The starting design is a 90-residue minibinder that lays its first and third helices against thioredoxin from Hokovirus HKV1.

Target: MYKLVETEEEFEDIVMNGEYDHICINFGTTFCSSCKIFQPIYESVSNMEKYKNIAFLKINMDKVDNVGELYNINKWPTIILLDKGDLKTTYNPYICYDKTLEKFEEYLCILNNDDLVNDSSDDF

Starting binder: SLERKLRRLEREQRSVLRLLARQQGEPSPSAVRISMSIGPDGVEVDVTVTRKLSESKLFYKIVKFYYRMMSRLLKENGIKELIQRINVIN

Here is the predicted structure of the unmutated complex.
Amino acid sequence: MYKLVETEEEFEDIVMNGEYDHICINFGTTFCSSCKIFQPIYESVSNMEKYKNIAFLKINMDKVDNVGELYNINKWPTIILLDKGDLKTTYNPYICYDKTLEKFEEYLCILNNDDLVNDSSDDF
Amino acid sequence: SLERKLRRLEREQRSVLRLLARQQGEPSPSAVRISMSIGPDGVEVDVTVTRKLSESKLFYKIVKFYYRMMSRLLKENGIKELIQRINVIN
Repeated sequence: MYKLVETEEEFEDIVMNGEYDHICINFGTTFCSSCKIFQPIYESVSNMEKYKNIAFLKINMDKVDNVGELYNINKWPTIILLDKGDLKTTYNPYICYDKTLEKFEEYLCILNNDDLVNDSSDDF
Repeated sequence: SLERKLRRLEREQRSVLRLLARQQGEPSPSAVRISMSIGPDGVEVDVTVTRKLSESKLFYKIVKFYYRMMSRLLKENGIKELIQRINVIN
């Protein structure tokens, strides 16, 4: 499930609290046809059990412009990942009906591989 | 814990500033260094950057954003003093 972030303060609260190790942010605009195509894929992925430890956020830069500026976002949609504070490589989704989901999941594997190998492995 | 949250903000600021530096042709991690000293009376943050990065329009927006978040976090936890210094190197 994703959260529509409607204010800069909401974004600040999420970042400040440190409750999520993995944060995925989808930056879009109101009049973006590629964003509209990507939206149901983003929502579907955000509901998958294997990504339950990722905070999925959506920011419309026409309504909340200060956050996207920090990351110099000038194409839409653009996805960024924060891993315990580390900003990972940005991603512009490839919009191709049967491949878009696959490519987005490949991008997310950067987070899952590191975590699956490493961290919840304080399995004692 | 408060320290863990502060260290997360330190890492985020460093990552974002290093992205800006790379976009401006300075890909070395040494273009941005951040250190944070957490003490009983307050927190001191040293942000050390290249002159080129310090002259970027976006640099001060990023620094102000993270300063505001750290200040809010400290206030919520009863810490009264946050000192931030910006140090410029070649």

The first helix follows the target's loop from Lys84 to Leu87 and reaches its Tyr71. The third covers the target's helical Phe11, Val15, Met16 and Leu70, with salt bridges to nearby acidic residues. All structures and binding effects here are predicted by computer, with nothing measured at the bench. Mutations are always in the binder, the residues they touch are the target's, and the parent is the best design so far.

Arg11, on the first helix, hydrogen-bonds to the backbone of target Lys84. What does Arg11Asp do to predicted binding? It weakens it. Aspartate only grazes Lys84 and Gly85, probably because it is too short and cannot donate that hydrogen bond.

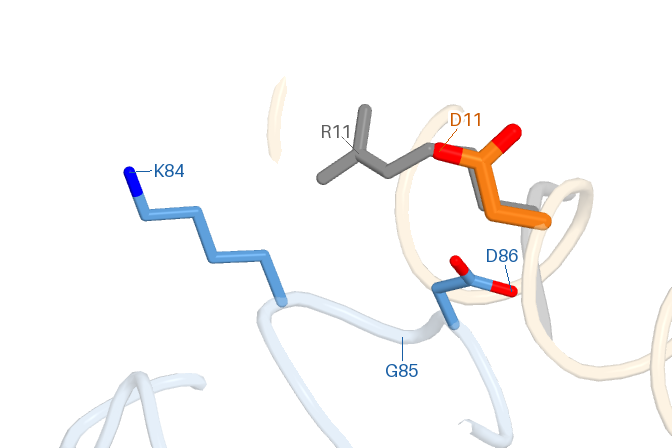
Arg11Asp beside target Lys84, Gly85 and Asp86, with the old side chain gray, the new one orange and the target's residues blue. Dashes in these pictures mark polar contacts in a single prediction; the text counts only contacts that most of the models share.

Ser15 hydrogen-bonds to target Asp86 and the Leu87 backbone, while Leu58, on the third helix, rests on Glu69 and Asn72. Where does Ser15Arg with Leu58Met land relative to the parent? Far below it, with no reliable predicted pose. Arginine may crowd the loop, though either mutation could be responsible.

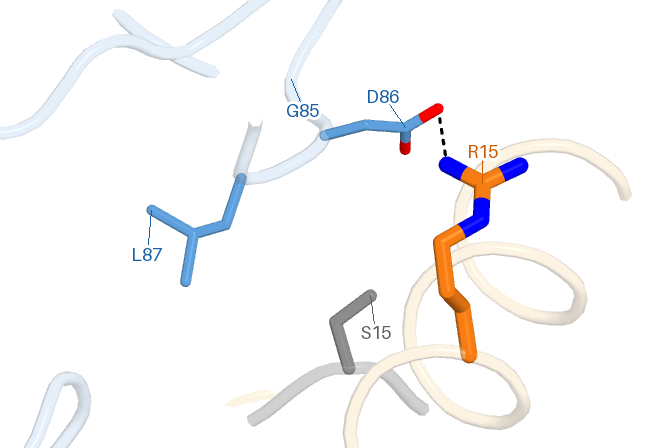
Ser15Arg with target Gly85, Asp86 and Leu87.

Val16, on the first helix, leans on target Tyr71. Does Val16Met improve predicted binding? No, it makes it worse. The complex is too uncertain for its contacts to explain why.

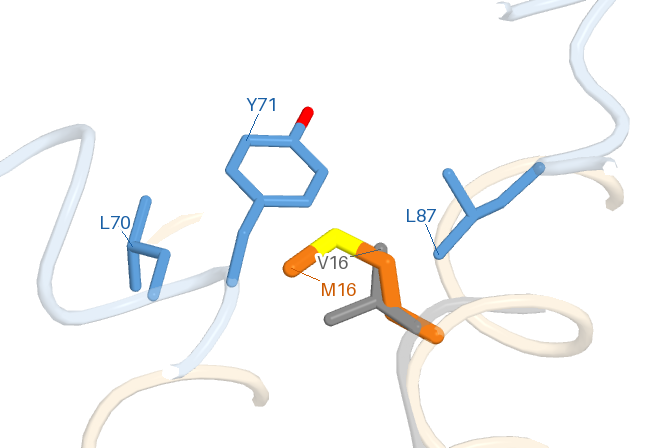
Val16Met with target Leu70, Tyr71 and Leu87.

Arg68, on the third helix, forms salt bridges with target Glu8 and Glu12. Is Arg68Lys predicted to be the better binder? No, the two are comparable. Lysine keeps only the Glu12 bridge, so one positive charge paired with one acid may be enough here.

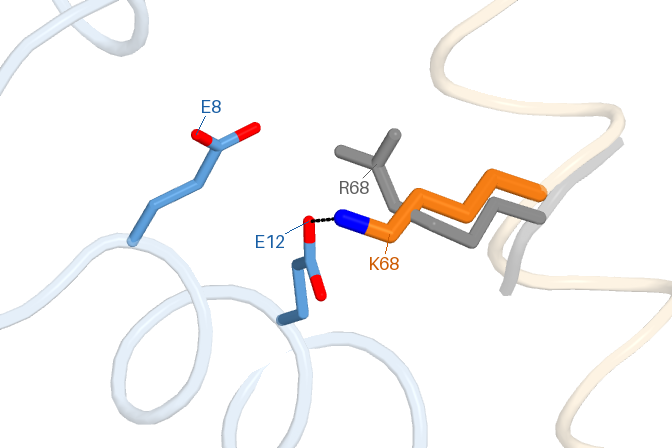
Arg68Lys with target Glu8 and Glu12.

Leu19, on the first helix, lies against target Leu87, and Leu73, on the third, skims target Met16. How do Leu19Phe and Leu73Ala affect predicted binding? It becomes much weaker, and no dependable pose emerges. The ring may fit poorly, or alanine may loosen the binder's own packing.

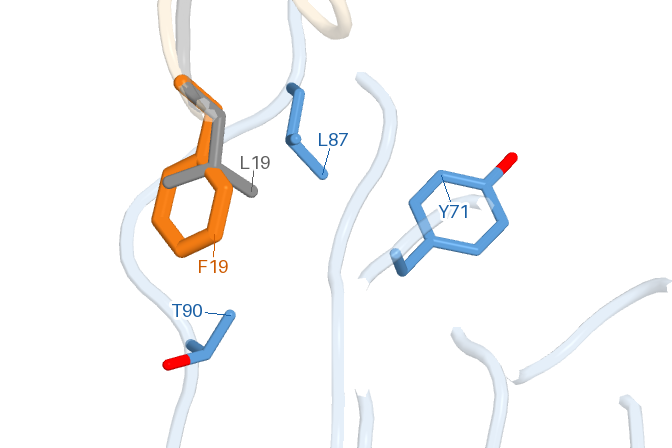
Leu19Phe, laid onto the parent's pose, with target Tyr71, Leu87 and Thr90.

The binder's Glu12 sits against target Gly85, their backbones hydrogen-bonded, while Met36, on the first strand, has no lasting target contact. Where does the prediction place Glu12Met with Met36Gln? Above the parent, which it replaces. Met12 reaches target Phe11 and Val15 as well as Gly85, and Arg11 settles against the loop. Swapping a charge for a flexible hydrophobic chain in this nonpolar patch is the likely reason, although Gln36 may contribute.

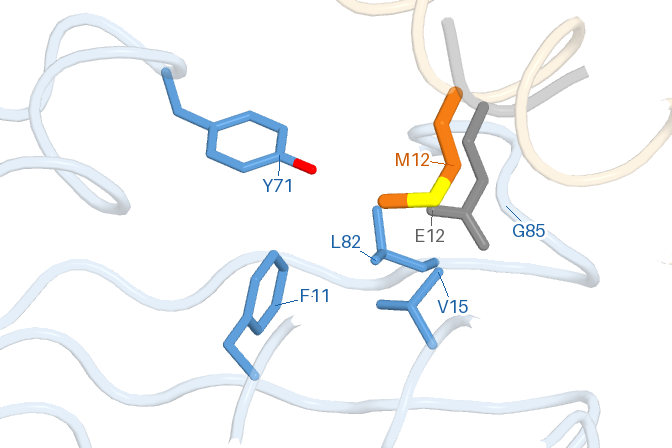
Glu12Met with target Phe11, Val15, Tyr71, Leu82 and Gly85.

In this parent, Ser15 touches target Asp86 and hydrogen-bonds to the Leu87 backbone, and Val16 still meets Tyr71. Do Ser15Gly and Val16Gln improve predicted binding? No, they worsen it. Gln16 spans Leu70 and Tyr71, but glycine loses the hydrogen bond and hardly reaches Leu87. Both a more flexible helix and an amide against nonpolar neighbors could be costly.

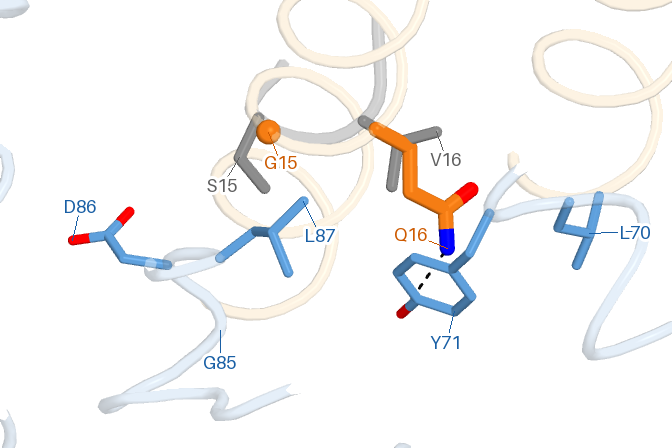
Val16Gln and Ser15Gly with target Leu70, Tyr71, Asp86 and Leu87.

Arg8, on the first helix, touches target Val15 and Lys84, pairs with Asp21 and hydrogen-bonds to the Tyr20 backbone. Ser15 holds the loop at Asp86 and Leu87. Is Arg8Lys with Ser15Met predicted to bind better? No, far worse, and its placement is uncertain. Since lysine keeps the charge, suspicion falls on the bulkier residue at 15, without proof.

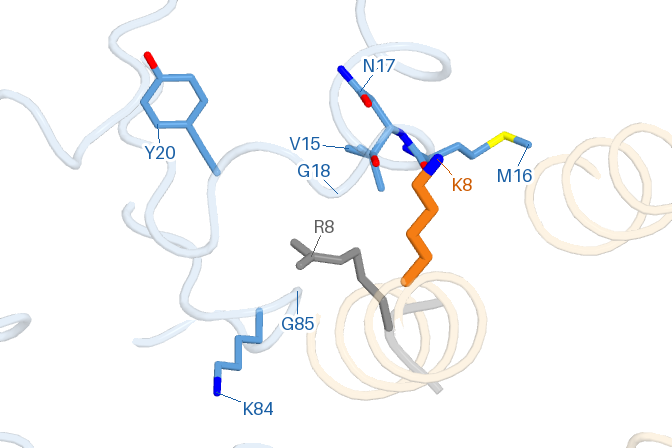
Arg8Lys, laid onto the parent's pose, with target Val15, Tyr20 and Lys84.

Val16 still contacts target Tyr71, but the binder now carries Met12 and Gln36. What does Val16Met do to predicted binding in this setting? It strengthens it, and the variant becomes the parent. Methionine covers both Leu70 and Tyr71, and Leu19 also gains contact with Tyr71. The same mutation hurt earlier, so its value depends on context: perhaps Met12, one turn away, seats the helix so that the longer chain fits.

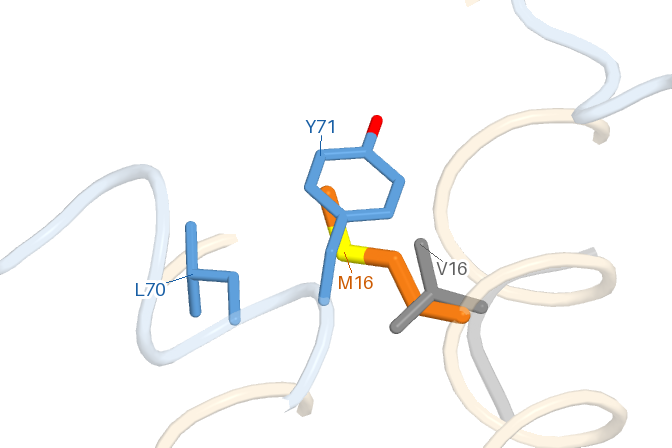
Val16Met with target Leu70 and Tyr71.

Arg11 now lies along target Lys84, Gly85 and Asp86, keeping its hydrogen bond, while Ile62, on the third helix, just brushes Leu70. Where does Arg11Tyr with Ile62Leu land in the prediction? Far below the parent. Leu62 gains packing against Leu70, but Tyr11 retains only Asp86, and Met12 loses its backbone bond to Gly85. A rigid ring probably follows this loop less well than arginine.

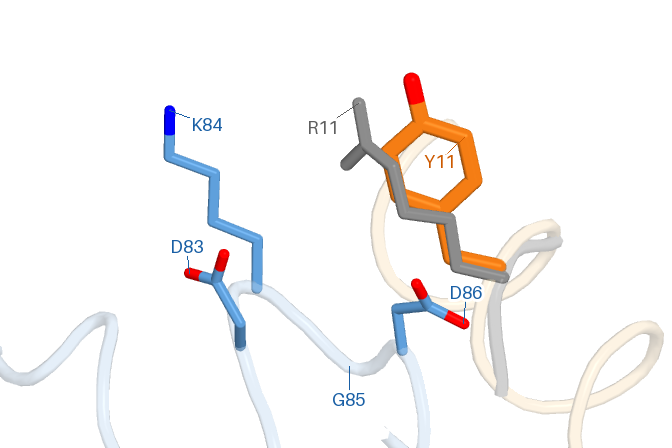
Arg11Tyr with target Asp83, Lys84, Gly85 and Asp86.

Met12 nestles among target Phe11, Val15 and Gly85, and Lys61, on the third helix, pairs with Glu69. Do Met12Ser and Lys61Arg improve predicted binding? No, it gets worse. Arg61 preserves the salt bridge, and Ser12 hydrogen-bonds to the Gly85 backbone but leaves Phe11 and Val15. The lost hydrophobic packing is the likelier cause.

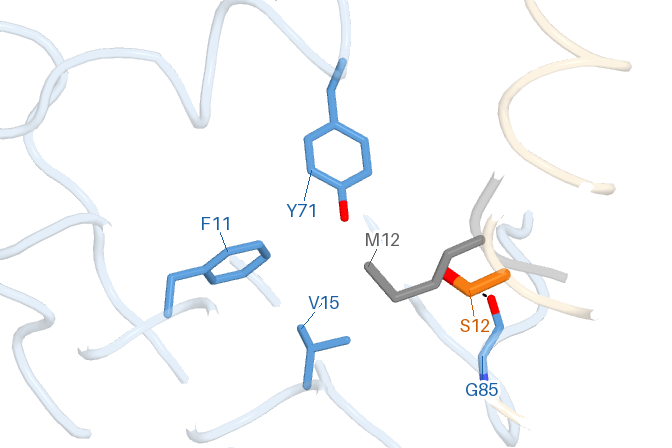
Met12Ser with target Phe11, Val15, Tyr71 and Gly85.

Leu19 rests on target Tyr71 and Leu87. Is Leu19Ala predicted to be the better binder? No, it is comparable, and the parent stays. Alanine scarcely touches Leu87, while Leu58 picks up Leu70. Either that compensates, or leucine's contacts at 19 contribute little.

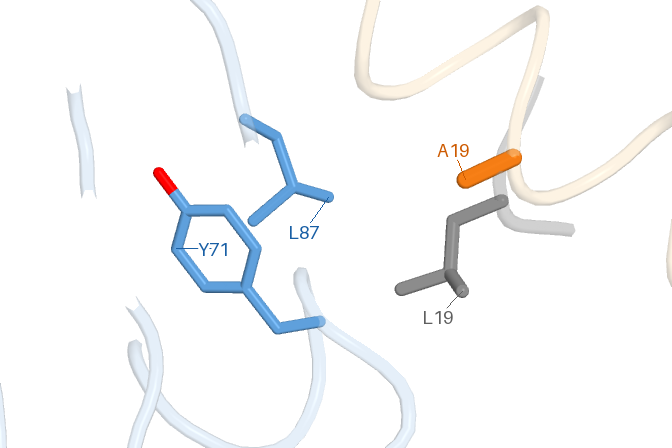
Leu19Ala with target Tyr71 and Leu87.

On the third helix, Leu58 touches target Asn72, and Phe65 covers target Glu12 and Leu70. What follows for predicted binding from Leu58Met with Phe65Tyr? It weakens. Met58 only skims Glu69 and Leu70, Tyr65 keeps just Leu70, and Met69 loses target Met16. The added hydroxyl may disturb this largely nonpolar face, but the two effects cannot be separated.

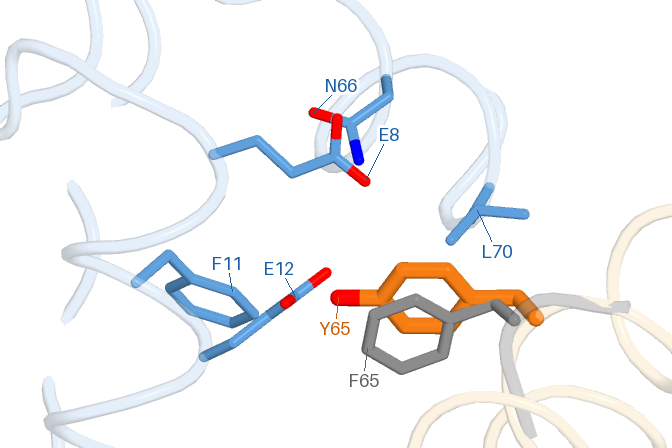
Phe65Tyr with target Glu8, Phe11, Glu12, Asn66 and Leu70.

Leu19 contacts target Tyr71 and Leu87, while Arg72, on the third helix, pairs with Asp13 and lies over target Met16. Where is Leu19Tyr with Arg72Tyr predicted to land? Below the parent. Tyr19 trades Tyr71 for Thr90, Tyr72 keeps target Met16 without the salt bridge, and Met12 loses Phe11 and its backbone bond. Lost charge pairing or a helix displaced by the ring could explain this.

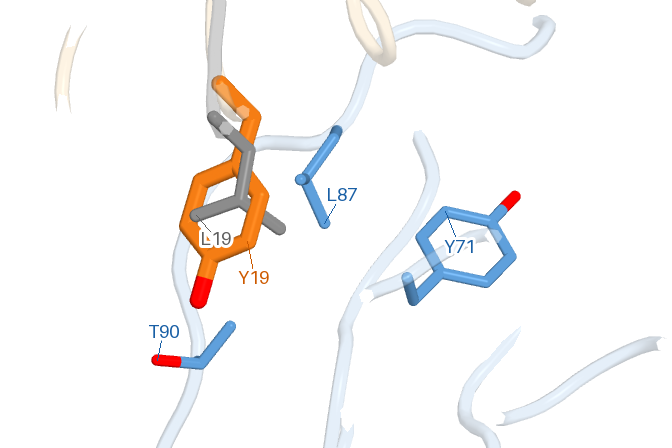
Leu19Tyr with target Tyr71, Leu87 and Thr90.

Arg8 engages target Tyr20, Asp21 and Lys84, and Ser15 hydrogen-bonds to the Leu87 backbone. Do Arg8Ala and Ser15Asn improve predicted binding? No, they reduce it. Ala8 makes no lasting contact, Asn15 bonds to Asp86 instead of Leu87, and the binder shifts. Loosening two holds on the same helix plausibly lets it slide.

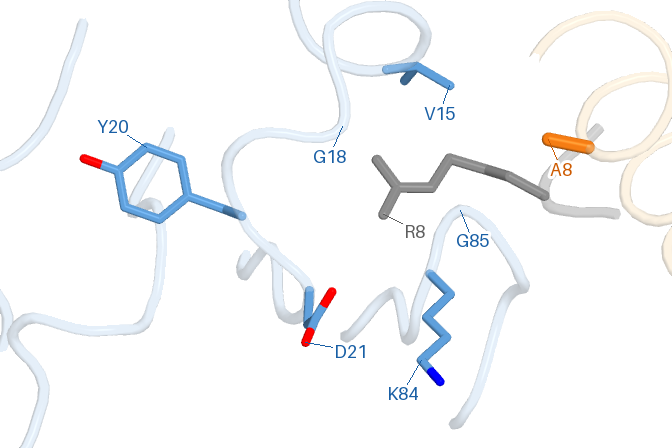
Arg8Ala with target Tyr20, Asp21 and Lys84.

Arg8 has those same partners, while Pro27, in a binder loop, makes no regular target contact. Is Arg8Asn with Pro27Gly predicted to bind better? No, about equally. Asparagine gives up Tyr20 and Asp21 but still touches Lys84, suggesting that arginine's polar bonds are dispensable.

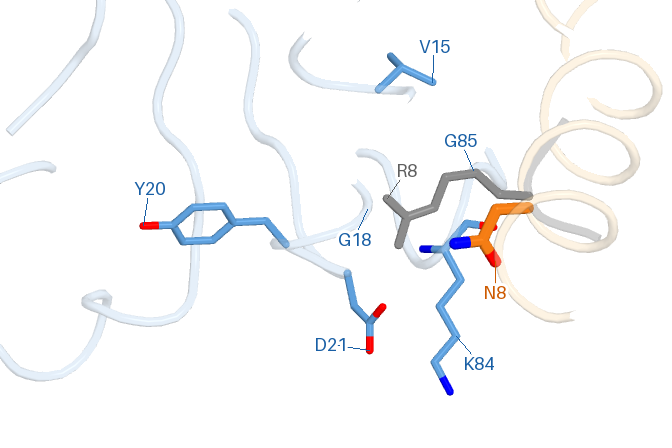
Arg8Asn with target Tyr20, Asp21 and Lys84.

Ser35, on the first strand, likewise has no stable target contact, and Arg8 still reaches Tyr20, Asp21 and Lys84. What do Arg8Val and Ser35Gln do to predicted binding? They strengthen it, giving a new parent. Val8 sits against Lys84, while the binder's Arg4 takes over the Asp21 salt bridge and hydrogen-bonds to the Gly18 backbone. Compact valine may preserve packing while making room for Arg4, though Gln35 cannot be discounted.

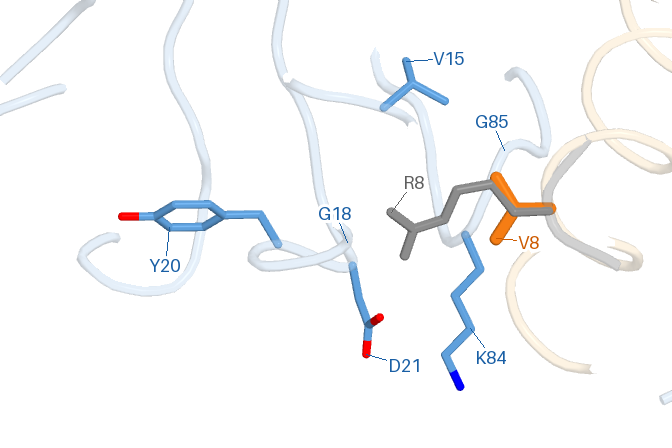
Arg8Val with target Val15, Gly18, Asp21 and Lys84.

Arg11 runs along target Lys84 to Asp86, and Leu73 now lies against target Met16. Where does the prediction put Arg11Gly with Leu73Gln? Below the parent. Gln73 keeps its contact, but glycine loses the Lys84 hydrogen bond and nearly all contact with the loop. That is the likely cost, consistent with the other replacements of Arg11.

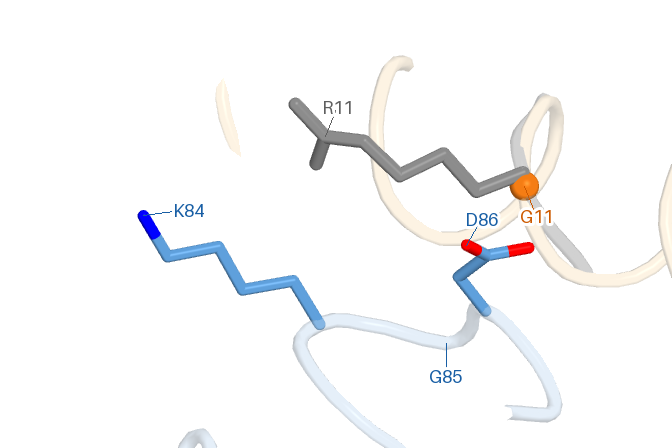
Arg11Gly with target Lys84, Gly85 and Asp86.

Val8 touches target Lys84, and its neighbor Leu9 touches target Met16. Do Val8Ala and Leu9Met improve predicted binding? No, they make it worse. Met9 keeps its partner, but alanine only grazes Lys84 and Gly85, Met12 loses Phe11, and Leu73 loses target Met16. Alanine may be too small to support the helix, though Met9 could share the blame.

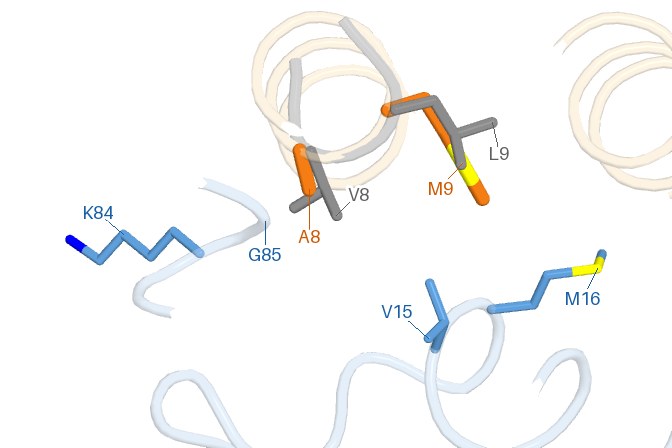
Val8Ala and Leu9Met with target Val15, Met16, Lys84 and Gly85.

The best design overall carries Arg8Val, Glu12Met, Val16Met, Ser35Gln and Met36Gln. It is predicted to bind far better than the start, through a confidently modelled interface.

Final binder: SLERKLRVLERMQRSMLRLLARQQGEPSPSAVRIQQSIGPDGVEVDVTVTRKLSESKLFYKIVKFYYRMMSRLLKENGIKELIQRINVIN

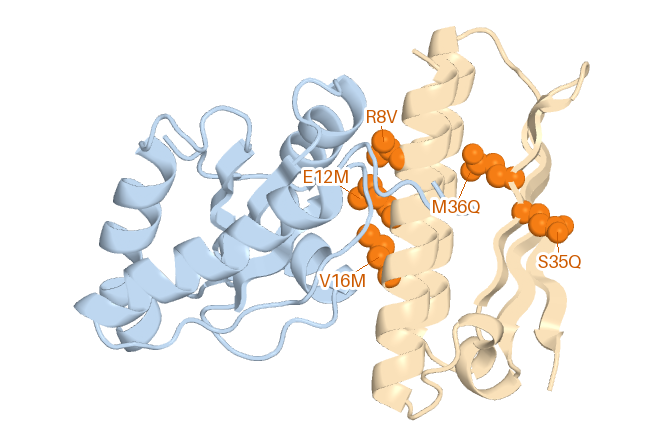
The final complex, with the target pale blue, the binder pale orange and the side chains that differ from the start shown as orange spheres.

The predictions favor a hydrophobic center: methionine at binder position 12 against target Phe11 and Val15 and, with that in place, methionine at 16 across Leu70 and Tyr71. The binder's Phe65 also covers Leu70, while its Leu9, Met69 and Leu73 gather around target Met16. Along the target's loop, they favor Arg11 and a small Ser15, both hydrogen-bonding to backbone, and valine at 8 against Lys84. Around the edge, positive side chains meet the target's acids: Arg4 with Asp21, Lys61 with Glu69, Arg68 with Glu8 and Glu12, and Arg72 with Asp13.

Lysine at 68 and alanine at 19 appear tolerated. The predictions discourage replacing Arg11 or Ser15, shrinking 8 to alanine or 12 to serine, and placing aromatic rings at 19, although most of that evidence comes from paired mutations.